Nanobody mutations at the surface of a clostridial DUF2922 protein

The target is a DUF2922 domain-containing protein from Clostridia, possibly a single domain of it: MASRLEMVFITEGGGRFRISVADPRPDLTAEEVESAMNEVIAKNIFSSRTGDASAILSARIVTTETAELITP

The starting binder is a 120-residue nanobody: QVQLQESGGGLVQPGGSLRLSCAASGSDFRILLAGWYRQAPGKQREQVATILTPTFIQYADSVKGRFTISRDNAKNTVYLQMNSLKPEDTAVYYCNAQVLYRTGGQEESWGQGTQVTVSS

Modelled complex:
């Protein structure tokens, strides 16, 4: 089973970018994620052609399971 | 296109220390997320540590308390301080970075790897 944390930001010019963290801690809280995303915004450490990150759009844990229907 | 170059690997005795560096080079990019992964012979590549901000860092359980990841954005360099090394830490260590280009493009890049061997 594979998991990732997807964090999506809105930029000053209305664009978006995504940061994906592989295998996030199973006890990771929404508060911890929001705090990290707000730090990204406050420190102005990431930017794109549409400007710096200005707001949080979404954050989610995506878990993928594979069921093998036909085995070798 | 960003290139990652690892350095600092080598042979060390159990209980010893090594510091890995990963220098990123290219034009008009920023590192979003950086990390270190490792692969031992016969095993799958596993996450060792990742860093988004100085306050958002993840470690594999097997290395917590012994390894420290850090980054220097001015130098576009990521570090892994490895202390209290054990034979089971023996692996090829790979630097990984997700980068954002000024054009808005994003890319995931891998280094070629550096060997760490912990043996008496």
């Amino acid at each position: 089973m594979a998991s990732r944390l997807e964090m999506v930001f809105i930029t000053e010019g209305g664009g978006r970018f995504r940061i994906s963290v592989a295998d996030p801690r199973p006890d990771l809280t929404a508060e911890e994620v929001e705090s990290a995303m707000n730090e990204v915004i406050a420190k102005n450490i990431f930017s794109s052609r549409t400007g710096d990150a200005s707001a949080i759009l979404s954050a989610r844990i995506v878990t993928t399971e594979t069921a093998e229907l036909i085995t070798p | 296109q960003v290139q990652l170059q690892e350095s600092g690997g080598g042979l060390v005795q159990p209980g010893g220390s090594l510091r890995l560096s990963c220098a990123a080079s290219g034009s008009d990019f920023r590192i979003l997320l950086a990390g270190w992964y490792r692969q031992a012979p016969g095993k799958q590549r596993e996450q060792v540590a990742t860093i988004l901000t100085p306050t958002f860092i993840q470690y594999a359980d097997s290395v917590k308390g012994r390894f420290t990841i850090s980054r220097d954005n001015a130098k576009n360099t990521v570090y892994l301080q490895m202390n209290s090394l054990k034979p089971e830490d023996t692996a090829v260590y790979y630097c990984n970075a997700q980068v954002l280009y000024r054009t808005g493009g994003q890319e995931e890049s891998w280094g070629q790897g550096t060997q760490v061997t912990v043996s008496s």

The site includes a target strand from Phe17 to Ala22, a helix bearing Ala36, Glu39 and Val40, and the loops around Leu28 and Phe46. The binder's CDR2 reaches the helix, while CDR1 and CDR3 meet the strand and the Phe46 loop. Numbering is sequential along each chain, with no antibody scheme. All structures and binding outcomes here are computed rather than measured. Each mutant is compared with the parent sequence, the best design up to that point.

Predicted affinity following p.Phe56Val decreases sharply. In the parent, this CDR2 ring rests against target Leu28 and Ala36, whereas the mutant has no reliable docked position. Valine is also hydrophobic, but probably too short to span the gap between loop and helix.

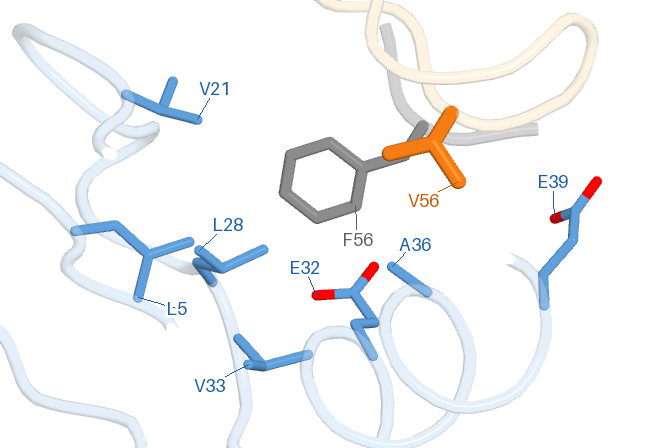
Binder p.Phe56Val near target Leu28 and Ala36, with the old side chain gray, the new one orange and target residues blue. Dashes in these pictures mark polar contacts in a single prediction; a bond that most other predictions lack is treated as absent in the text.

The p.Leu52Lys change is predicted to hurt binding badly. Leu52, also in CDR2, sits among target Met7, Ile19, Val40 and Phe46, and with lysine the complex cannot be placed with confidence. Burying a charge among these nonpolar side chains is the likely cost.

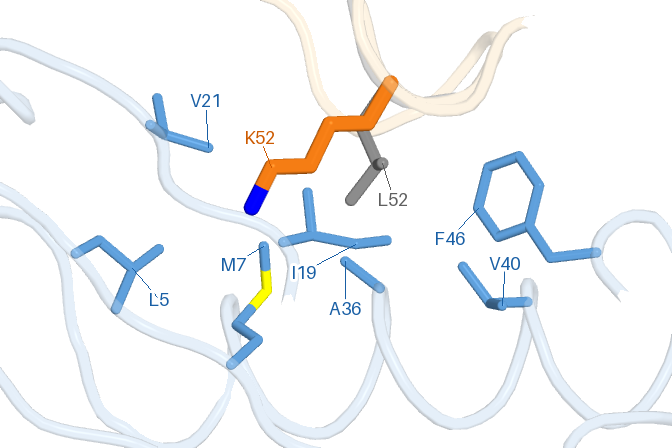
Binder p.Leu52Lys, overlaid on the parent's pose, near target Met7, Ile19, Val40 and Phe46.

The variant with p.Phe56Trp, p.Thr103Arg and p.Gly104Tyr underperforms the parent in predicted binding. Tryptophan keeps the old ring's contacts and adds target Leu5 and Val33. In CDR3, however, neither new residue holds the target steadily, and binder residues 102 and 103 lose their backbone hydrogen bonds to target Arg49. Those losses may outweigh the extra packing.

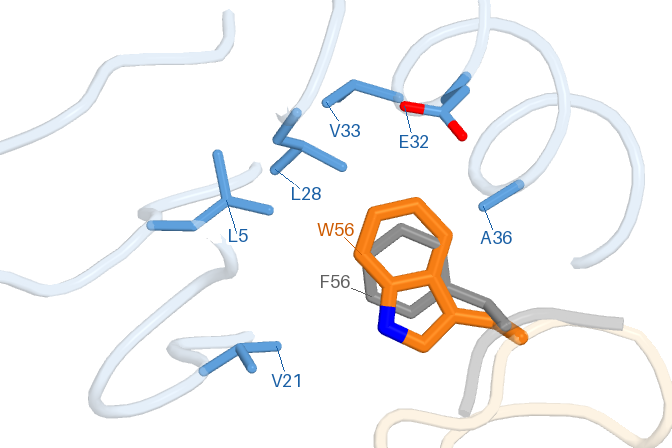
Binder p.Phe56Trp near target Leu5, Leu28, Val33 and Ala36.

Introducing p.Gln98Glu, p.Leu100Thr and p.Gln106Glu is expected to lower binding. The parent's CDR3 glutamines hydrogen-bond to the backbone of target Ser20 and Arg18, and its Leu100 lies against target Ser48. The mutant yields no trustworthy arrangement, so contacts cannot show whether the added charges or the smaller side chain are responsible.

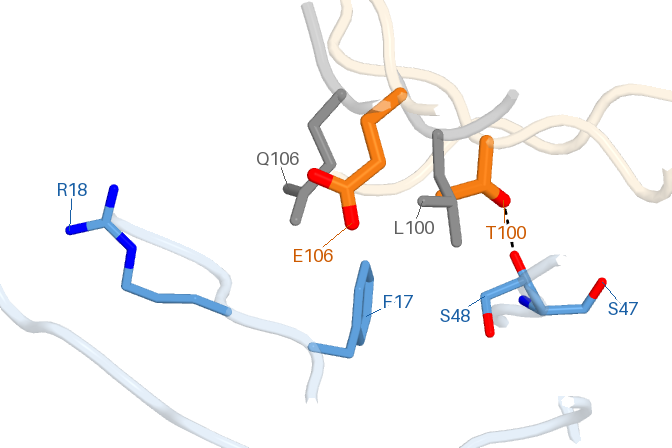
Binder p.Leu100Thr and p.Gln106Glu near target Phe17, Arg18 and Ser48.

The predicted effect of p.Leu52Tyr, p.Phe56Trp and p.Gln98His is strongly unfavorable. Both hydrophobic CDR2 contacts grow bulkier, the glutamine that bonds to target Ser20 is replaced, and docking becomes uncertain. Crowding is plausible, although Trp56 does find room in the earlier mutant that keeps Leu52.

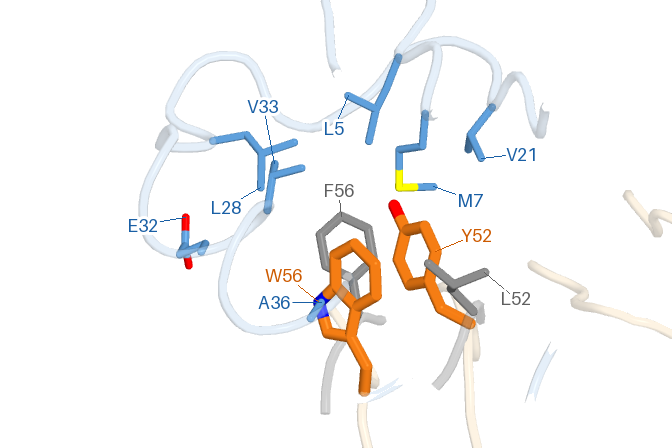
Binder p.Phe56Trp and p.Leu52Tyr near target Leu5, Met7, Val21 and Leu28.

Modelled affinity falls after p.Ile31Ala, p.Thr53Gly and p.Leu100Thr. Residue 31 in CDR1 remains peripheral, and Thr100 trades target Ser48 for packing on Phe17 and a hydrogen bond to the Ser47 backbone. Glycine gives up Thr53's packing and hydrogen bond with target Glu39, possibly loosening the hold on the helix. Binder Gln47 and Arg102 also lose hydrogen bonds.

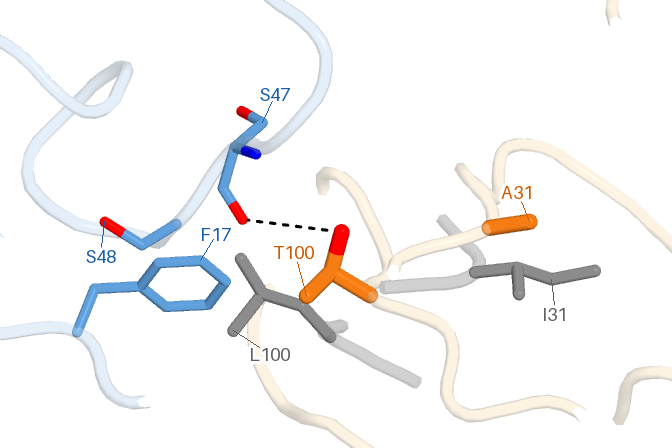
Binder p.Leu100Thr and p.Ile31Ala, with target Phe17, Ser47 and Ser48.

Together, p.Leu33Asn, p.Phe56Tyr and p.Gly104Leu greatly hurt predicted binding, and no dependable complex emerges. In the parent, CDR1 Leu33 covers target Ile19 and Val21, while Gly104 only grazes the target. Asparagine removes that cover and tyrosine brings a hydroxyl toward nonpolar target Leu28 and Ala36, but the causes cannot be separated.

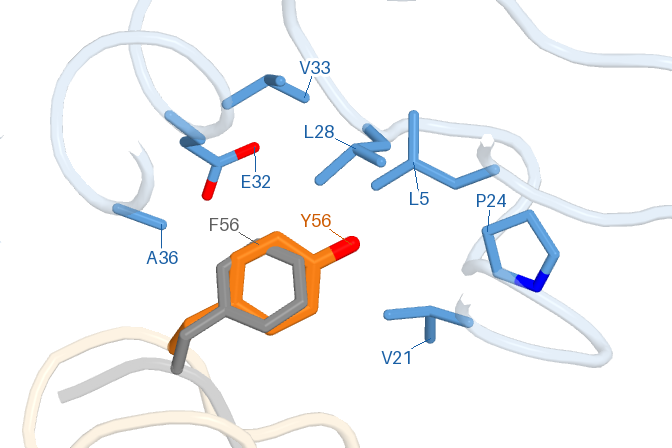
Binder p.Phe56Tyr near target Leu28, Val33 and Ala36.

The mutant carrying p.Thr50Tyr, p.Thr53Ile and p.Gln106Glu outperforms the parent in predicted binding. In CDR2, Tyr50 packs against target Val21, which threonine scarcely reached. Ile53 forfeits the hydrogen bond to target Glu39 but lies across Ala36, Glu39 and Val40. Glu106 retains its contacts and adds packing on target Arg18. Broader hydrophobic coverage may explain the gain, and all three mutations enter the parent sequence.

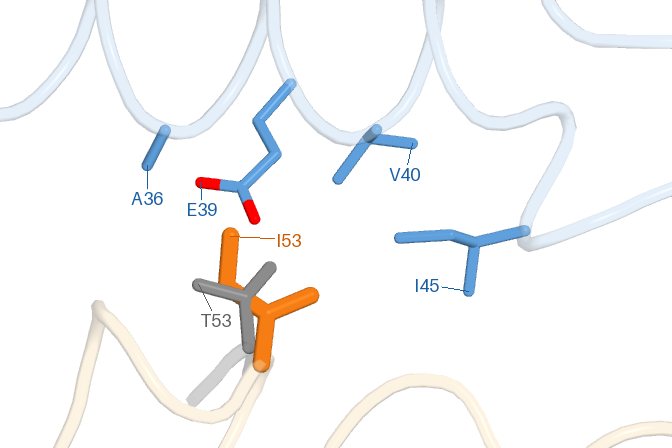
Binder p.Thr53Ile beside target Ala36, Glu39, Val40 and Ile45.

Introducing p.Gln58Asp, p.Leu100Tyr and p.Thr103Asp lowers computed binding. In CDR2, Asp58 forms a salt bridge with target Arg25 at the expense of glutamine's hydrogen bonds to the Asp23 and Arg25 backbone. Tyr100 touches target Phe17 and Ser48 as leucine does in this parent, and Asp103 gains a backbone bond to target Arg49. An exposed salt bridge may be poor compensation for the lost bonds.

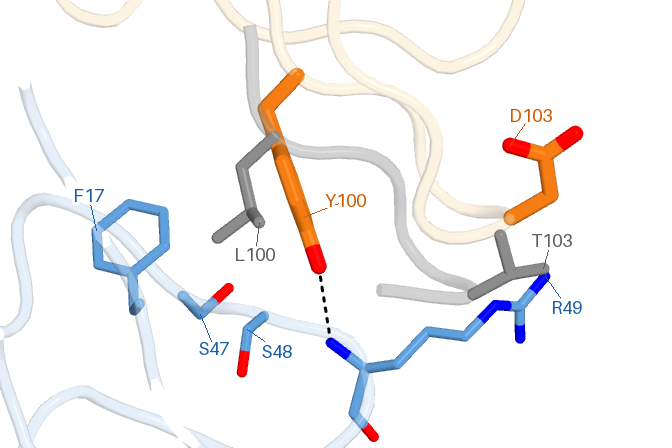
Binder p.Leu100Tyr and p.Thr103Asp near target Phe17, Ser48 and Arg49.

The combination of p.Leu52Tyr, p.Gln58Glu and p.Arg102Asp has an unfavorable predicted effect. The binder shifts, and residue 52 leaves target Ile19 and Phe46 for Leu5 and Val21, suggesting that the ring does not fit leucine's place. Glu58 swaps its backbone bonds for a salt bridge to target Arg25, but approaches the like-charged target Glu32. Asp102 loses arginine's contact with target Arg49.

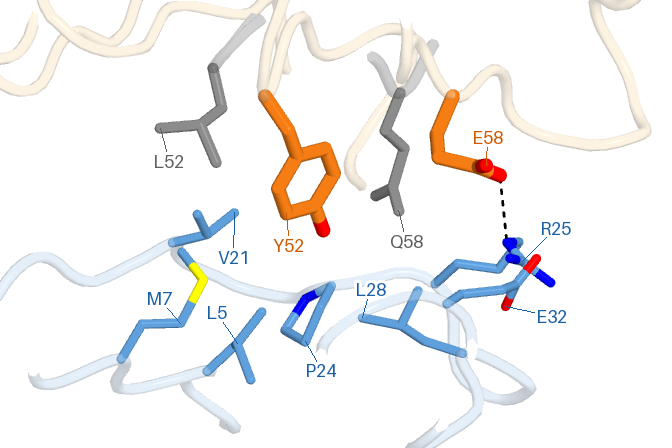
Binder p.Leu52Tyr and p.Gln58Glu near target Leu5, Val21, Arg25 and Glu32.

Predicted affinity increases with p.Leu33Thr, p.Gln98Glu and p.Thr103Ser. Thr33 exchanges packing on target Val21 for a hydrogen bond to the Ser20 backbone, Glu98 keeps its bond to that same residue, and Ser103 stays marginal. Binder Tyr37 gains a hydrogen bond to target Asp23, and binder Tyr50 and Phe56 pack more widely, although binder Glu106 loses its contacts. The binder may sit better along the strand, and all three mutations are carried forward.

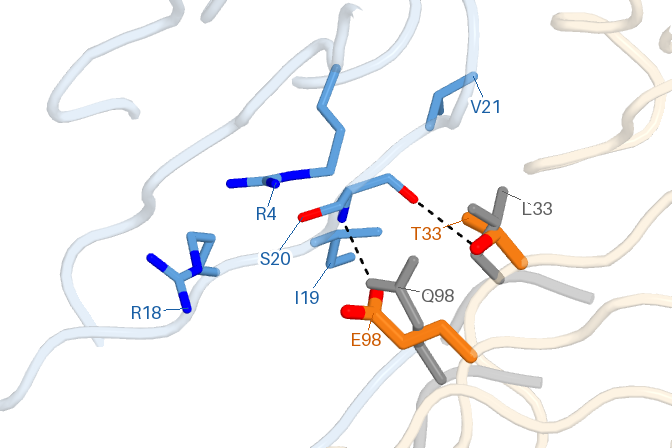
Binder p.Gln98Glu and p.Leu33Thr near target Arg4, Ile19, Ser20 and Val21.

The p.Tyr50Trp, p.Leu52Tyr and p.Gly105Phe changes are predicted to hurt binding severely, leaving no credible pose. The parent's Tyr50 already lies against target Val21 and Ala22, and its Leu52 against Met7, Ile19 and Phe46, so enlarging both may overfill the space. Gly105 has no steady contact to lose.

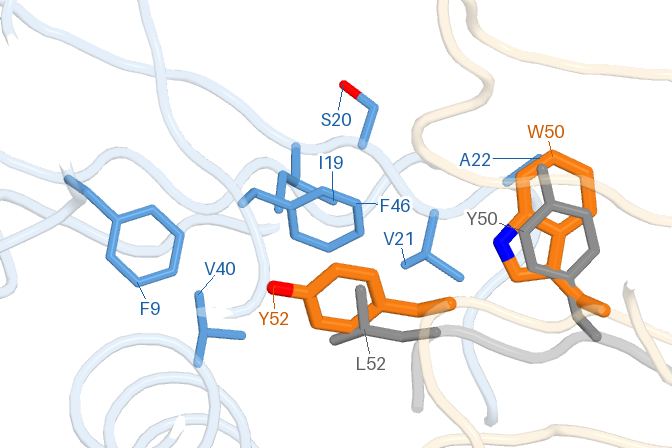
Binder p.Leu52Tyr and p.Tyr50Trp near target Ile19, Val21, Ala22 and Phe46.

With p.Leu32Ile, p.Leu100Ile and p.Gly104Gln, modelled binding falls far short of the parent's. Both isoleucines still touch target Phe17, and Ile32 in CDR1 keeps Phe46 and adds Ile19, while Gln104 finds no lasting partner. Elsewhere, binder Thr33, Tyr50 and Leu52 lose target Ser20, Ala22 and Met7 respectively. Branching near the backbone may disturb the fit, but the local contacts do not explain so large a drop.

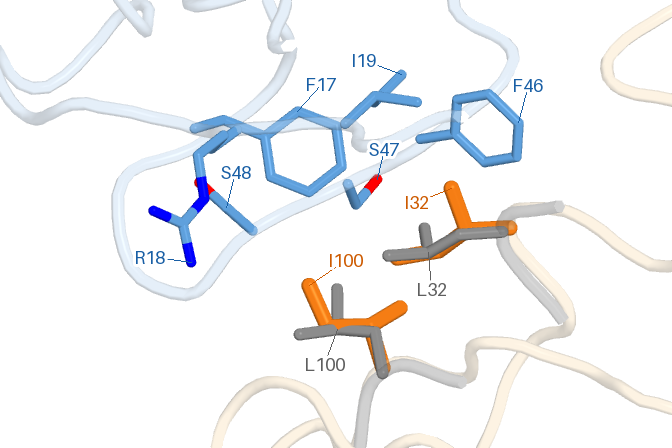
Binder p.Leu32Ile and p.Leu100Ile near target Phe17, Ile19 and Phe46.

Introducing p.Arg30Gly, p.Thr55Ser and p.Glu98Gln is expected to weaken binding. Glycine removes CDR1 packing on target Phe46, and serine in CDR2 keeps the hydrogen bond to target Glu39 without threonine's packing. Gln98 still bonds to target Ser20 and CDR3 gains contacts, but binder Thr33 and Tyr37 lose their hydrogen bonds. The CDR3 gains apparently cannot offset these losses.

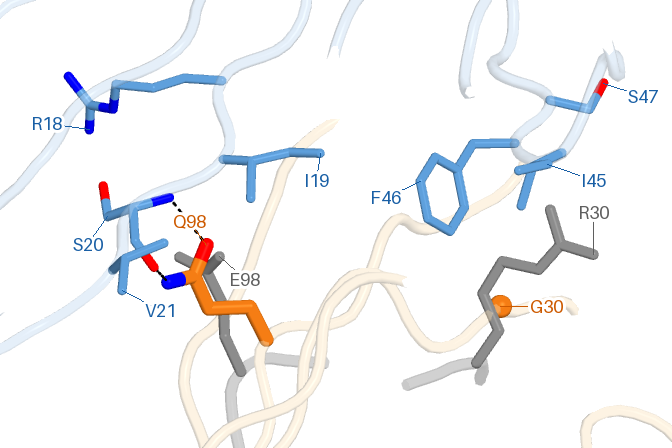
Binder p.Glu98Gln and p.Arg30Gly near target Ser20 and Phe46.

The computed effect of p.Thr33Lys, p.Ile53Met and p.Phe56Tyr is highly unfavorable, with no convincing docking. Long, flexible side chains replace the threonine bonded to target Ser20 and the isoleucine lying on the target helix. Tyr56 again adds a hydroxyl near hydrophobic target residues. Any of these could spoil a close fit.

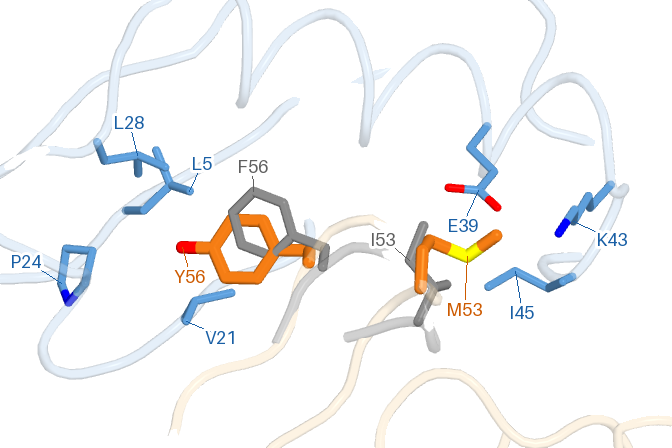
Binder p.Phe56Tyr and p.Ile53Met near target Leu5, Leu28, Glu39 and Ile45.

Predicted affinity drops steeply following p.Leu32Tyr, p.Tyr50Ile and p.Leu52Asn, and the binder's placement becomes unreliable. The mutations enlarge the residue against target Phe17 and Phe46, remove the ring on target Val21 and Ala22, and put an amide beside target Met7 and Ile19. That amide would probably lack hydrogen-bond partners, though its share of the loss is unknown.

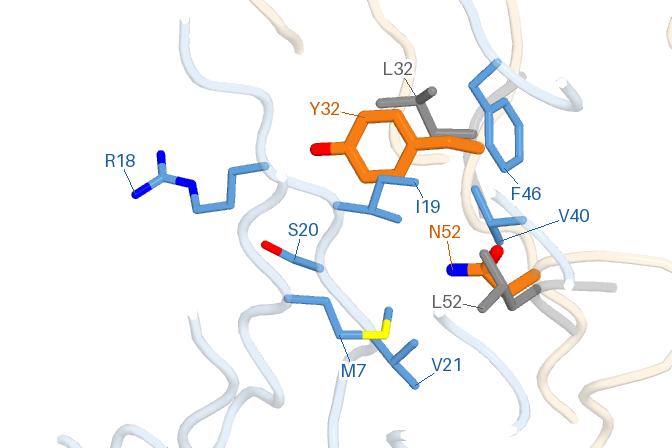
Binder p.Leu32Tyr and p.Leu52Asn, overlaid on the parent's pose, near target Met7, Ile19 and Phe46.

Combining p.Arg30Gln, p.Leu52Tyr and p.Thr55Ile greatly impairs predicted binding, again without a dependable pose. Glutamine shortens the side chain resting on target Phe46, and isoleucine cannot supply threonine's hydroxyl to target Glu39. Tyr52 recurs in another weaker mutant, which casts suspicion on it without isolating it.

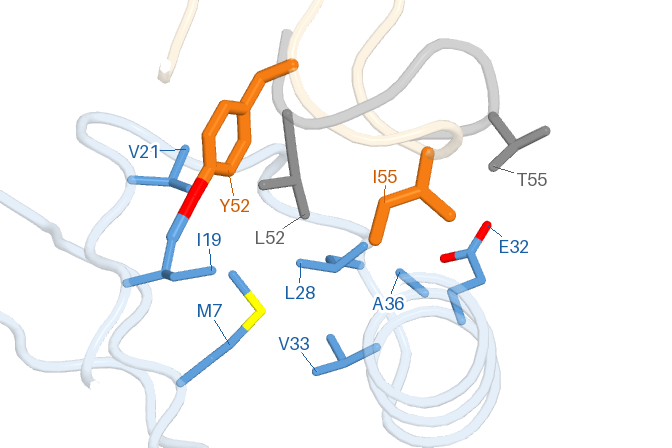
Binder p.Leu52Tyr and p.Thr55Ile near target Met7, Ile19 and Ala36.

The p.Ile31Leu, p.Phe56Ile and p.Glu98Leu variant is predicted to bind far less well than the parent, and its docking is unresolved. Ile31 only brushes target Phe46, so the other mutations are likelier causes. Isoleucine lacks the ring's reach across target Leu5, Leu28 and Ala36, and leucine's side chain cannot hydrogen-bond to target Ser20.

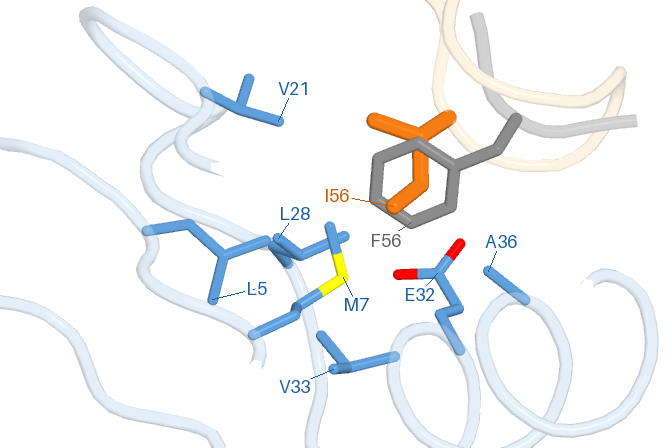
Binder p.Phe56Ile near target Leu5, Leu28 and Ala36.

Introducing p.Leu100Tyr alone raises predicted binding. In this parent leucine touches only target Phe17, whereas tyrosine also packs on Ser48 and hydrogen-bonds to the Arg49 backbone. Binder Glu98 gains a further hydrogen bond to target Ser20. A ring with a polar tip seems suited to this edge of the site, so the earlier loss with Tyr100 probably reflects its companion mutations or its different parent. The mutation is kept.

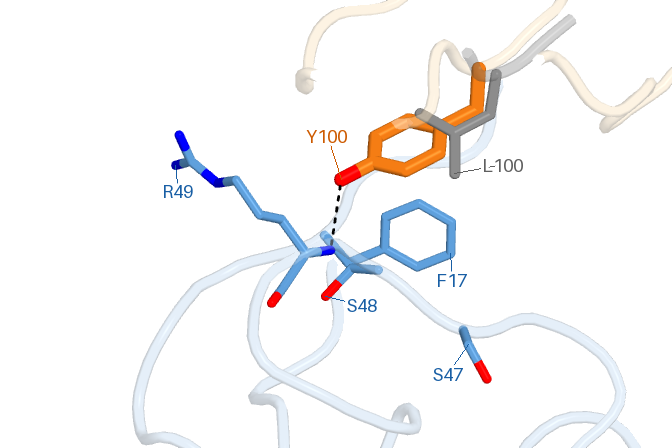
Binder p.Leu100Tyr beside target Phe17, Ser48 and Arg49.

The best design overall carries p.Leu33Thr, p.Thr50Tyr, p.Thr53Ile, p.Gln98Glu, p.Leu100Tyr, p.Thr103Ser and p.Gln106Glu. It has a confidently modelled interface and is predicted to bind far better than the starting nanobody: QVQLQESGGGLVQPGGSLRLSCAASGSDFRILTAGWYRQAPGKQREQVAYILIPTFIQYADSVKGRFTISRDNAKNTVYLQMNSLKPEDTAVYYCNAEVYYRSGGEEESWGQGTQVTVSS

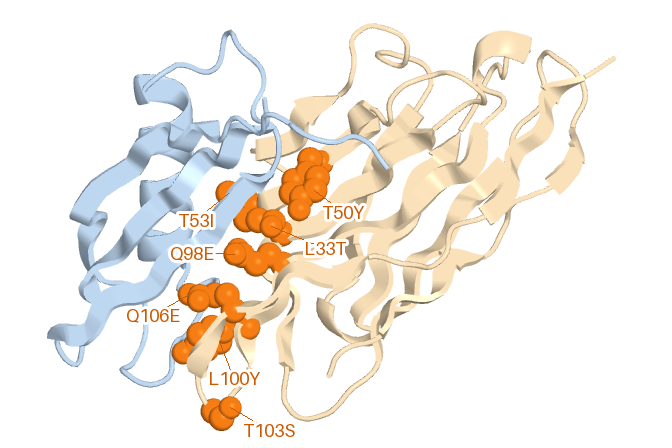
The final complex, with the target pale blue, the binder pale orange and side chains that differ from the start as orange spheres.

The predictions favor a closely fitted hydrophobic center. Single mutations give the clearest support for binder Leu52 against target Met7 and Phe46, binder Phe56 against target Leu5, Leu28 and Ala36, and binder Tyr100 between target Phe17 and the Arg49 backbone. Grouped mutations suggest that the binder also benefits from Leu32 on target Phe17 and Phe46, Tyr50 on target Val21 and Ala22, and Ile53 on the helix.

Around that center, the predictions favor polar side chains that pair with the target's backbone: binder Thr33 and Glu98 at target Ser20, and binder Gln47 and Gln58 along target Ala22 to Arg25. Binder Tyr37 and Thr55 offer hydroxyls to target Asp23 and Glu39, while binder Glu98 and Glu106 form salt bridges with target Arg4 and Arg18. They disfavor a charged, polar or bulkier residue at binder position 52 and a smaller one at 56. More tentatively, they argue against larger rings at 56, acids at 58 and replacing Gly104, all tested only alongside other mutations.